The target was a PilZ domain-containing protein from Myxococcota, of which the sequence used may represent a single domain. Its binding site spanned strands and adjoining loops, combining a largely nonpolar stretch of alanine, proline and glycine with a face rich in lysine and arginine.

Target sequence: MTLGAITIAQGGQGEALAFAGEVLHVVIERAYAPGAPLSITLAREAGALSLSGKTIGSKRREDGRFDVRVRLVSLRREDRATLEALAAVRG

The starting design was a helical minibinder of 91 residues: SKEERERREYRNDMLYAIFERIAYLEKKKRKSSKREKRLIDKIIRLHRKIYRLVRKIRDKESFETIQNIVEELAEEADEIEKELEKVEEEE

Modelled complex:
Amino acid sequence: MTLGAITIAQGGQGEALAFAGEVLHVVIERAYAPGAPLSITLAREAGALSLSGKTIGSKRREDGRFDVRVRLVSLRREDRATLEALAAVRG
Amino acid sequence: SKEERERREYRNDMLYAIFERIAYLEKKKRKSSKREKRLIDKIIRLHRKIYRLVRKIRDKESFETIQNIVEELAEEADEIEKELEKVEEEE
Repeated sequence: MTLGAITIAQGGQGEALAFAGEVLHVVIERAYAPGAPLSITLAREAGALSLSGKTIGSKRREDGRFDVRVRLVSLRREDRATLEALAAVRG
Repeated sequence: SKEERERREYRNDMLYAIFERIAYLEKKKRKSSKREKRLIDKIIRLHRKIYRLVRKIRDKESFETIQNIVEELAEEADEIEKELEKVEEEE
């Protein structure tokens, strides 16, 4: 189960898998260089979250998609609480 | 083949992105304090090392090995990036 579908303004789409320690773990169709800025929209019934971050790393999966770790920056308190709540449900 | 295409896309996308990132960091360094310049130089050196490694990707074996090393270097670079962000906040 995932935290939700995502779209990246810089290109690509996929899903958010986990959130911990200000790091969002996503799976998408392309890789990004370390430090690359990303603008992520996470879809939710209650309304989309707009998140900004910097790519930590990208690692290719066996299915051909990439595990991309994103360190979120300027994360609003409300958005952090939302992500933490979504991650807790995954338990 | 599909695997060759995926390796080529990763290599080309990463090389382009790293080149752009280094150029940005060089420009940023010119307007930075001495403390910031030292941290930016460390990040640039790590990115140049990643660039050289990614250029060496030729086959499935080198792709797997290089990807793992790049991930470790990317983690190191992110730690320095966080330190730089903290210094920028203080100044």

Binder helix 1 lay against target A31, A33, G35, R60 and F66, while H47 in helix 2 hydrogen-bonded to the backbone of target P34. Helix 3 ran along the basic face, where binder E71 and E75 formed salt bridges with target R69, and binder D78, E81 and E85 paired with target K54 or R71. Each variant carried two binder mutations and was compared with the parent, the best design up to that point. All structures and outcomes were computed, and none was measured in an assay.

By the model's reckoning, the D13G/A74G variant bound about as well as the parent, which was retained. Position 13 in helix 1 had no consistent target contact before or after. In helix 3, A74 had rested against target P34, whereas glycine only grazed P34 and I56, suggesting that the alanine methyl group was dispensable.

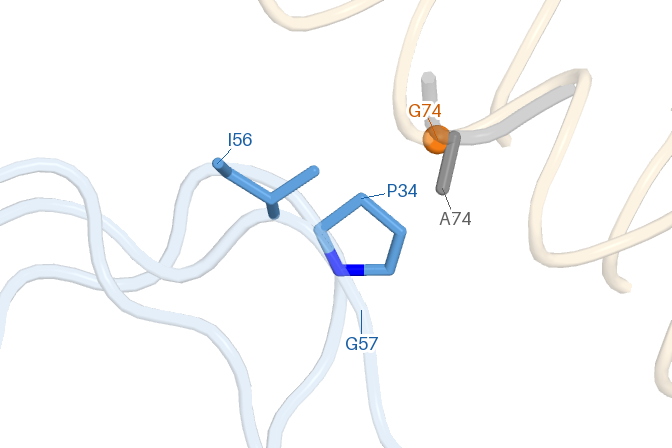
A74G near target P34, I56 and G57, with the old side chain in gray, the new one in orange and target residues in blue. Only one of the repeated predictions is pictured each time, with dashes for its possible hydrogen bonds; the text follows the consensus of the predictions, so the two can differ.

Swapped into the parent, E71Y and E85Y severely impaired predicted binding and were discarded. Y71 still lay along target G57 to K59 but lacked the glutamate's salt bridge to R69 and hydrogen bond to the S58 backbone. Y85 lost the bridges to target K54 and R71, and binder H47 lost its hydrogen bond. Removing two carboxylates from opposite a basic surface was a plausible cause.

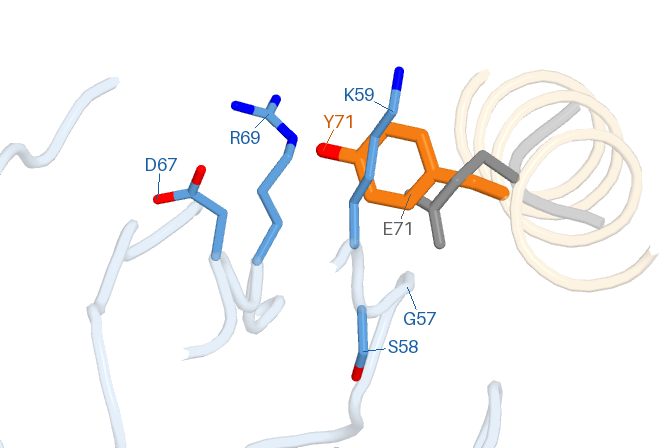
E71Y beside target G57, S58, K59 and R69.

According to the prediction, A17L and R21V made the binder no better or worse at holding the target, and neither was kept. In helix 1, the contact of A17 with target A33 gave way to glancing leucine contacts along R30 to A33. Position 21 moved from target G35 to A36, and binder M14 gained target Y32. The hydrophobic substitutions apparently redistributed contact without improving the fit.

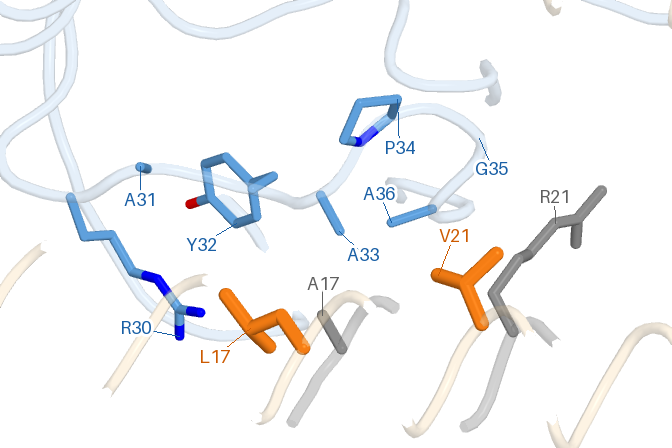
A17L and R21V along target R30 to A36.

The E6L/E71D pair seemed to do little in the model, so the parent stood. L6 in helix 1 gave up a salt bridge with target R60 and settled against G64. The shorter D71 kept the bridge to target R69 but lost the contacts with G57 to K59, while binder E75 gained target I56. Preserving the charge at 71 may have limited the cost.

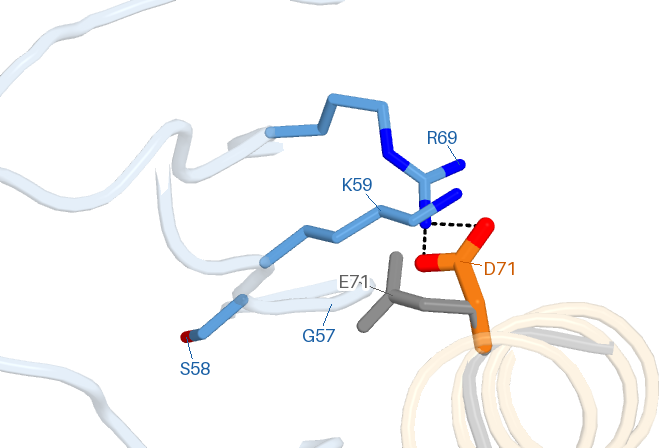
E71D with target G57, S58, K59 and R69.

Carrying Y10M and E85A, the binder was predicted to bind far worse than the parent and was set aside. Y10 in helix 1 had lain against target A31 and F66, and E85 had bridged target K54 and R71. The variant could not be placed reliably, so its contacts were unknown, but it lacked both an aromatic ring and a charge from opposite ends of the interface.

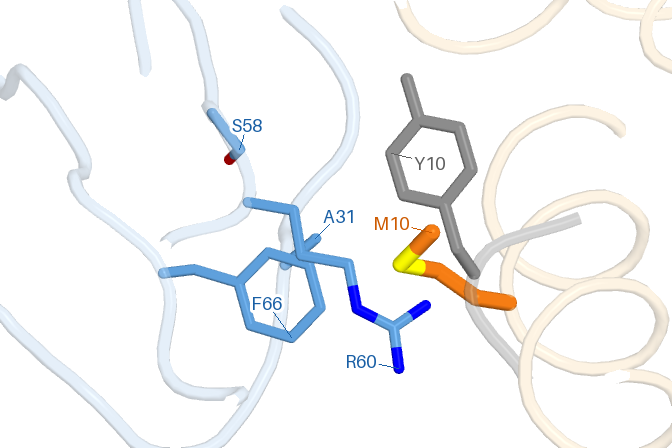
Y10M near target A31, S58, R60 and F66.

The Q67Y/E81N combination greatly hurt predicted binding and was rejected. Y67 in helix 3 still touched target K59 but lost the glutamine's hydrogen bond to the R60 backbone. N81 exchanged a salt bridge with target K54 for a faint contact with R71. Binder E6 and N68 also lost their polar links to target R60 and K59, suggesting a wider disturbance around that strand.

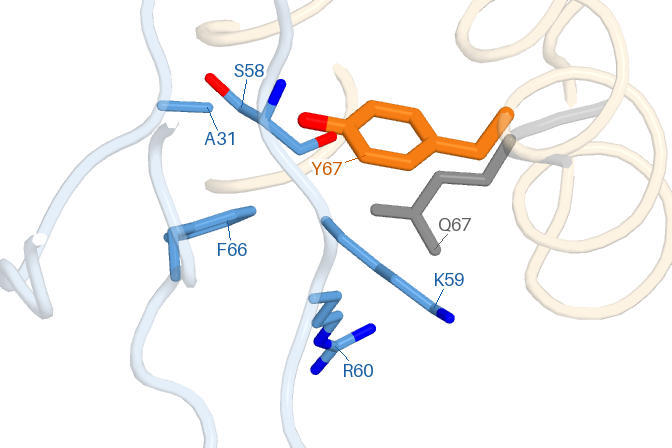
Q67Y near target S58, K59, R60 and F66.

The model rated the Y10R/E85A variant a much weaker binder than the parent, and it too was dropped. No dependable arrangement of the complex emerged. Arginine replaced the ring beside target F66 with a positive charge near R60, which could be unfavorable, but the loss of the E85 salt bridges, shared with the methionine variant, could equally explain the result.

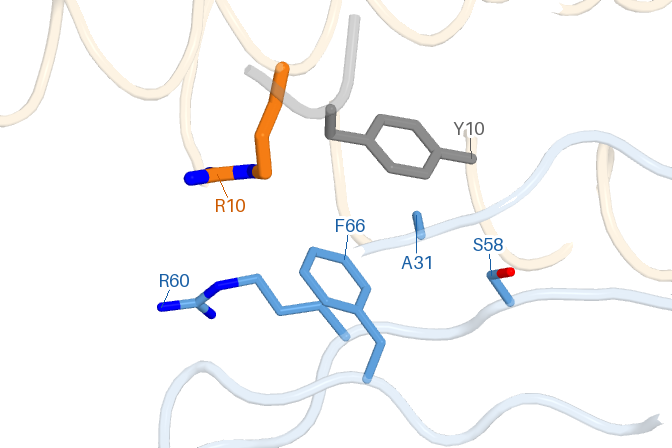
Y10R, laid onto the parent's pose, near target A31, R60 and F66.

Introduced together, E6L and A74G boosted predicted binding, and this variant became the parent. L6 replaced the salt bridge to target R60 with nonpolar contact against R60 and E62, while G74 only brushed target P34 and I56. Binder Y10 lost target A31. Leucine may have suited the aliphatic portions of those charged side chains, but each mutation had already appeared in a neutral pair, so neither could be credited alone.

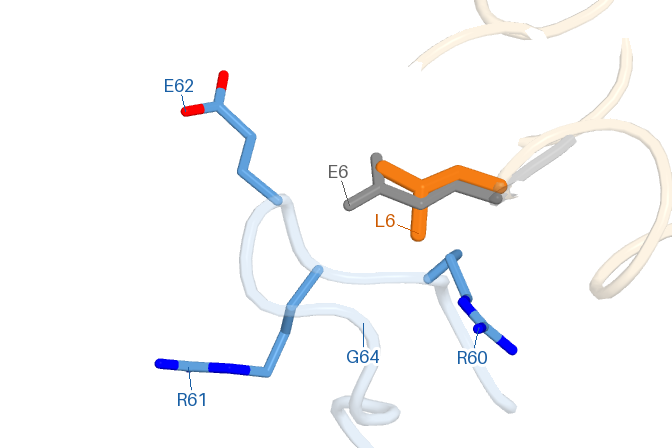
E6L beside target R60, R61, E62 and G64, with the old binder laid onto the new pose.

The prediction left the D13M/E75Q variant about as good at holding the target as the parent, and it was not adopted. In this parent, D13 bridged target R60 and touched F66. Methionine kept only the F66 contact, which binder Y10 lost. Q75 replaced its salt bridge to target R69 with a hydrogen bond and gained I56, perhaps compensating for the missing charge.

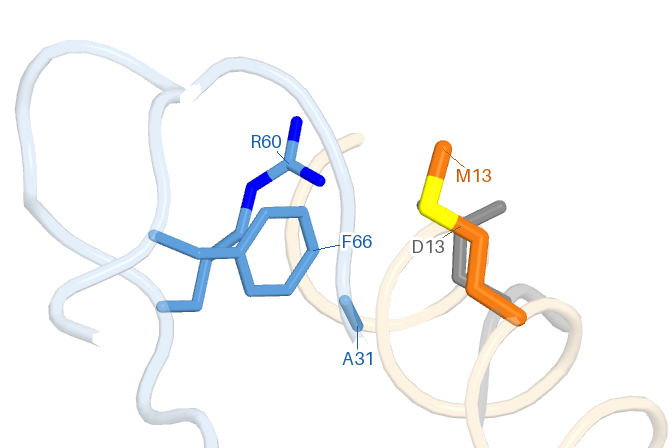
D13M with target A31, R60 and F66.

The E9G/E81N pair seemed to help in the model, and both mutations were carried forward. E9 in helix 1 had bridged target R60, and E81 had bridged target K54. G9 now made only marginal contact with R60, as did N81 with target G35 and R71, and binder Y10 lost target F66. These losses did not explain the gain, although they showed that some salt bridges were expendable.

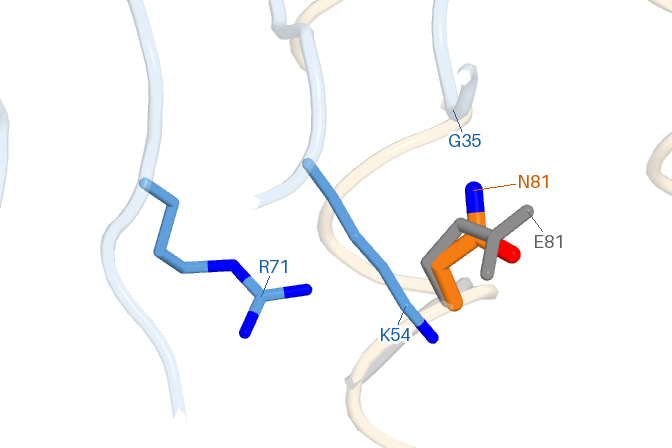
E81N near target G35, K54 and R71.

With Y10D and M14T, the binder was expected to bind far worse than the parent, which remained in place. Y10 had leaned on target R60, and M14, a turn further along helix 1, had skimmed target A31, Y32 and S58. The variant's position on the target was uncertain. Two small polar residues probably covered this patch poorly, even though aspartate complemented the charge of R60.

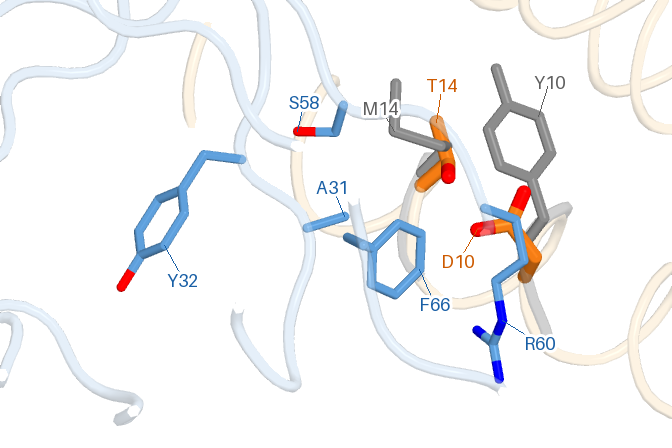
Y10D and M14T, laid onto the parent's pose, near target A31, Y32, S58, R60 and F66.

The Q67Y/E85W combination badly hurt computed binding and was discarded. The model found no convincing placement for the variant. Q67 had hydrogen-bonded to the target R60 backbone and E85 had bridged target K54 and R71, interactions that bulky aromatic residues were unlikely to reproduce.

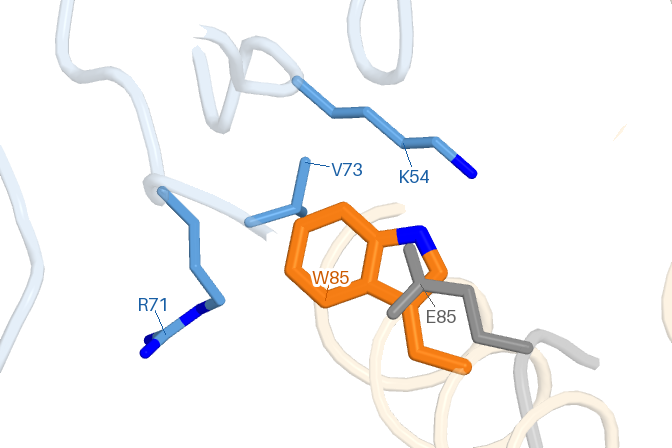
E85W near target K54, R71 and V73.

By the model's estimate, the E71D/K86R variant was a far weaker binder than the parent and was rejected. D71 retained target K59 and the R69 salt bridge but lost G57 and the hydrogen bond to the S58 backbone. Position 86 in helix 3 had no stable target contact with either residue, and binder Y10 regained target F66. The shorter reach of aspartate was a possible cause, but E71D had been tolerated earlier alongside E6L, so any cost depended on context.

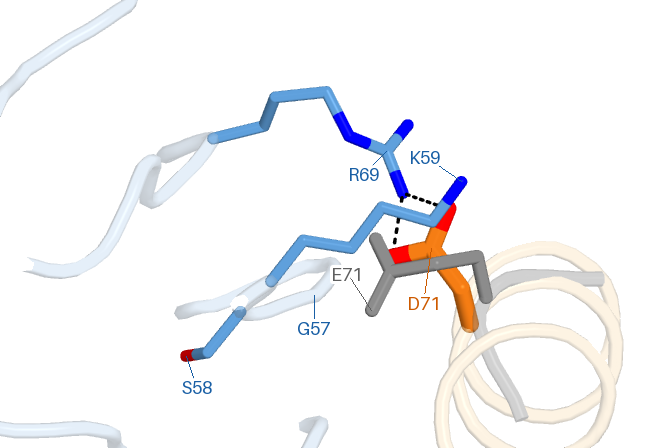
E71D facing target G57, S58, K59 and R69.

Placed in the parent, H47W and E85F sharply impaired predicted binding and were not kept. H47 had touched target P34 and hydrogen-bonded to its backbone, and E85 had paired with target K54 and R71. The complex could not be modelled with confidence. Tryptophan may have crowded the proline, although the missing carboxylate at 85 offered another explanation.

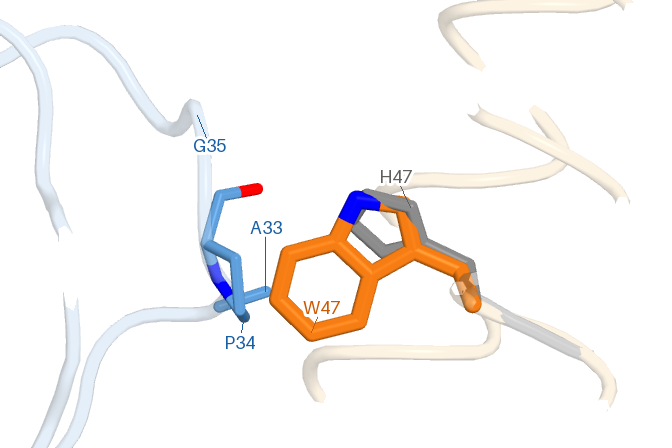
H47W, laid onto the parent's pose, beside target A33, P34 and G35.

According to the model, F63W and N81R made the binder worse at holding the target, and the parent was retained. W63 in helix 3 kept target R60 and added F66, while R81 made only fleeting contacts, including with target K54 and R71. Binder Y10 and M14 gained contacts, but L6 lost target R60 and E62, and binder K2 lost a hydrogen bond to the E62 backbone. Either displacement of helix 1 by the larger ring or charge repulsion at 81 could have been responsible.

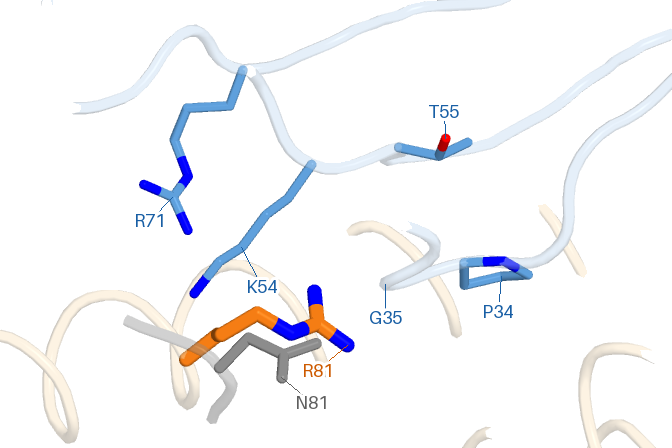
N81R near target P34, G35, K54, T55 and R71.

The R21N/H47N pair appeared to help in the prediction, and the variant became the parent. N21 kept contact with target A33 and A36 while shifting its hydrogen bond from the G35 backbone to that of P34. N47 preserved the histidine's bond to the P34 backbone. Binder M14 and I18 gained target A31 and A33, and the L6 backbone bonded to target R60, although binder K2 lost its bond to target E62. The compact amides may together have let helix 1 seat more closely.

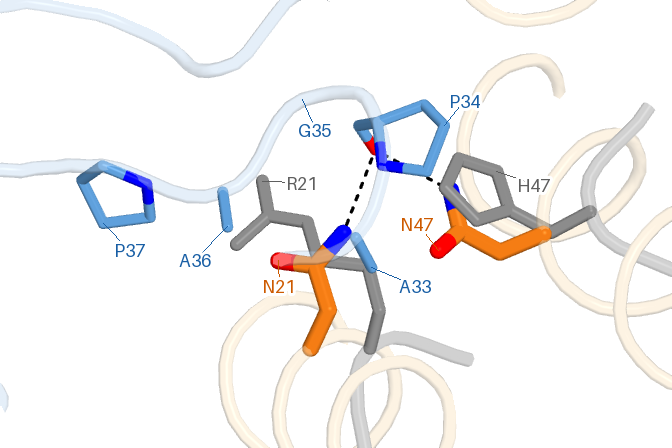
R21N and H47N along target A33 to P37.

Bearing Y10L and M14A, the binder was predicted to bind worse than the parent, and neither mutation was adopted. L10 kept target R60 and F66 and added G64, but A14 scarcely reached target A31, against which methionine had rested. Binder L6 lost its hold on target R60 and E62. New hydrogen bonds from binder N21 and Q67 to the target A36 and S58 backbones apparently did not offset the reduced bulk on helix 1.

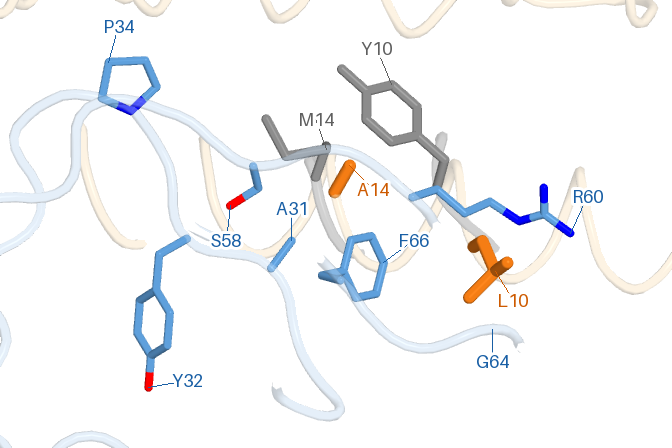
Y10L and M14A near target A31, Y32, R60, G64 and F66.

The best design overall therefore carried E6L, E9G, R21N, H47N, A74G and E81N. It had a confidently modelled interface and was predicted to bind far better than the starting design.

Final sequence: SKEERLRRGYRNDMLYAIFENIAYLEKKKRKSSKREKRLIDKIIRLNRKIYRLVRKIRDKESFETIQNIVEELGEEADEINKELEKVEEEE

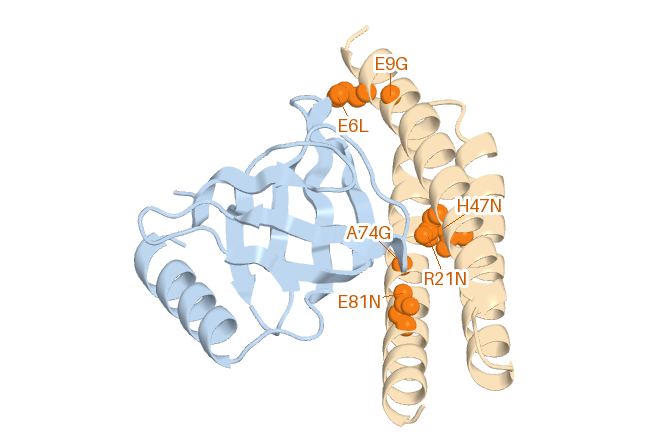
The final complex, with the target in pale blue, the binder in pale orange and side chains that differ from the start as orange spheres.

Taken together, the predictions favored a binder that met the target's basic face with selected acidic residues on helix 3: E71 against target R69 and the S58 backbone, D78 against target R71, and E85 between target K54 and R71. Every variant replacing E85 fared far worse, although each carried a second mutation, and D78 was never varied. Charge was not required everywhere, since neutral residues were accommodated at binder positions 6, 9, 13, 75 and 81.

Around target A31, R60, E62 and F66, the predictions favored substantial side chains on helix 1, namely L6, Y10 and M14. They also favored amides that could hydrogen-bond to exposed target backbone, with binder N21 and N47 at target P34 and binder Q67 at target R60. The changes to avoid, all inferred from paired mutations, were loss of the charge at 85, replacement of Y10, smaller residues at 14, larger aromatic rings at 47, 63, 67 or 71, and arginine at 81.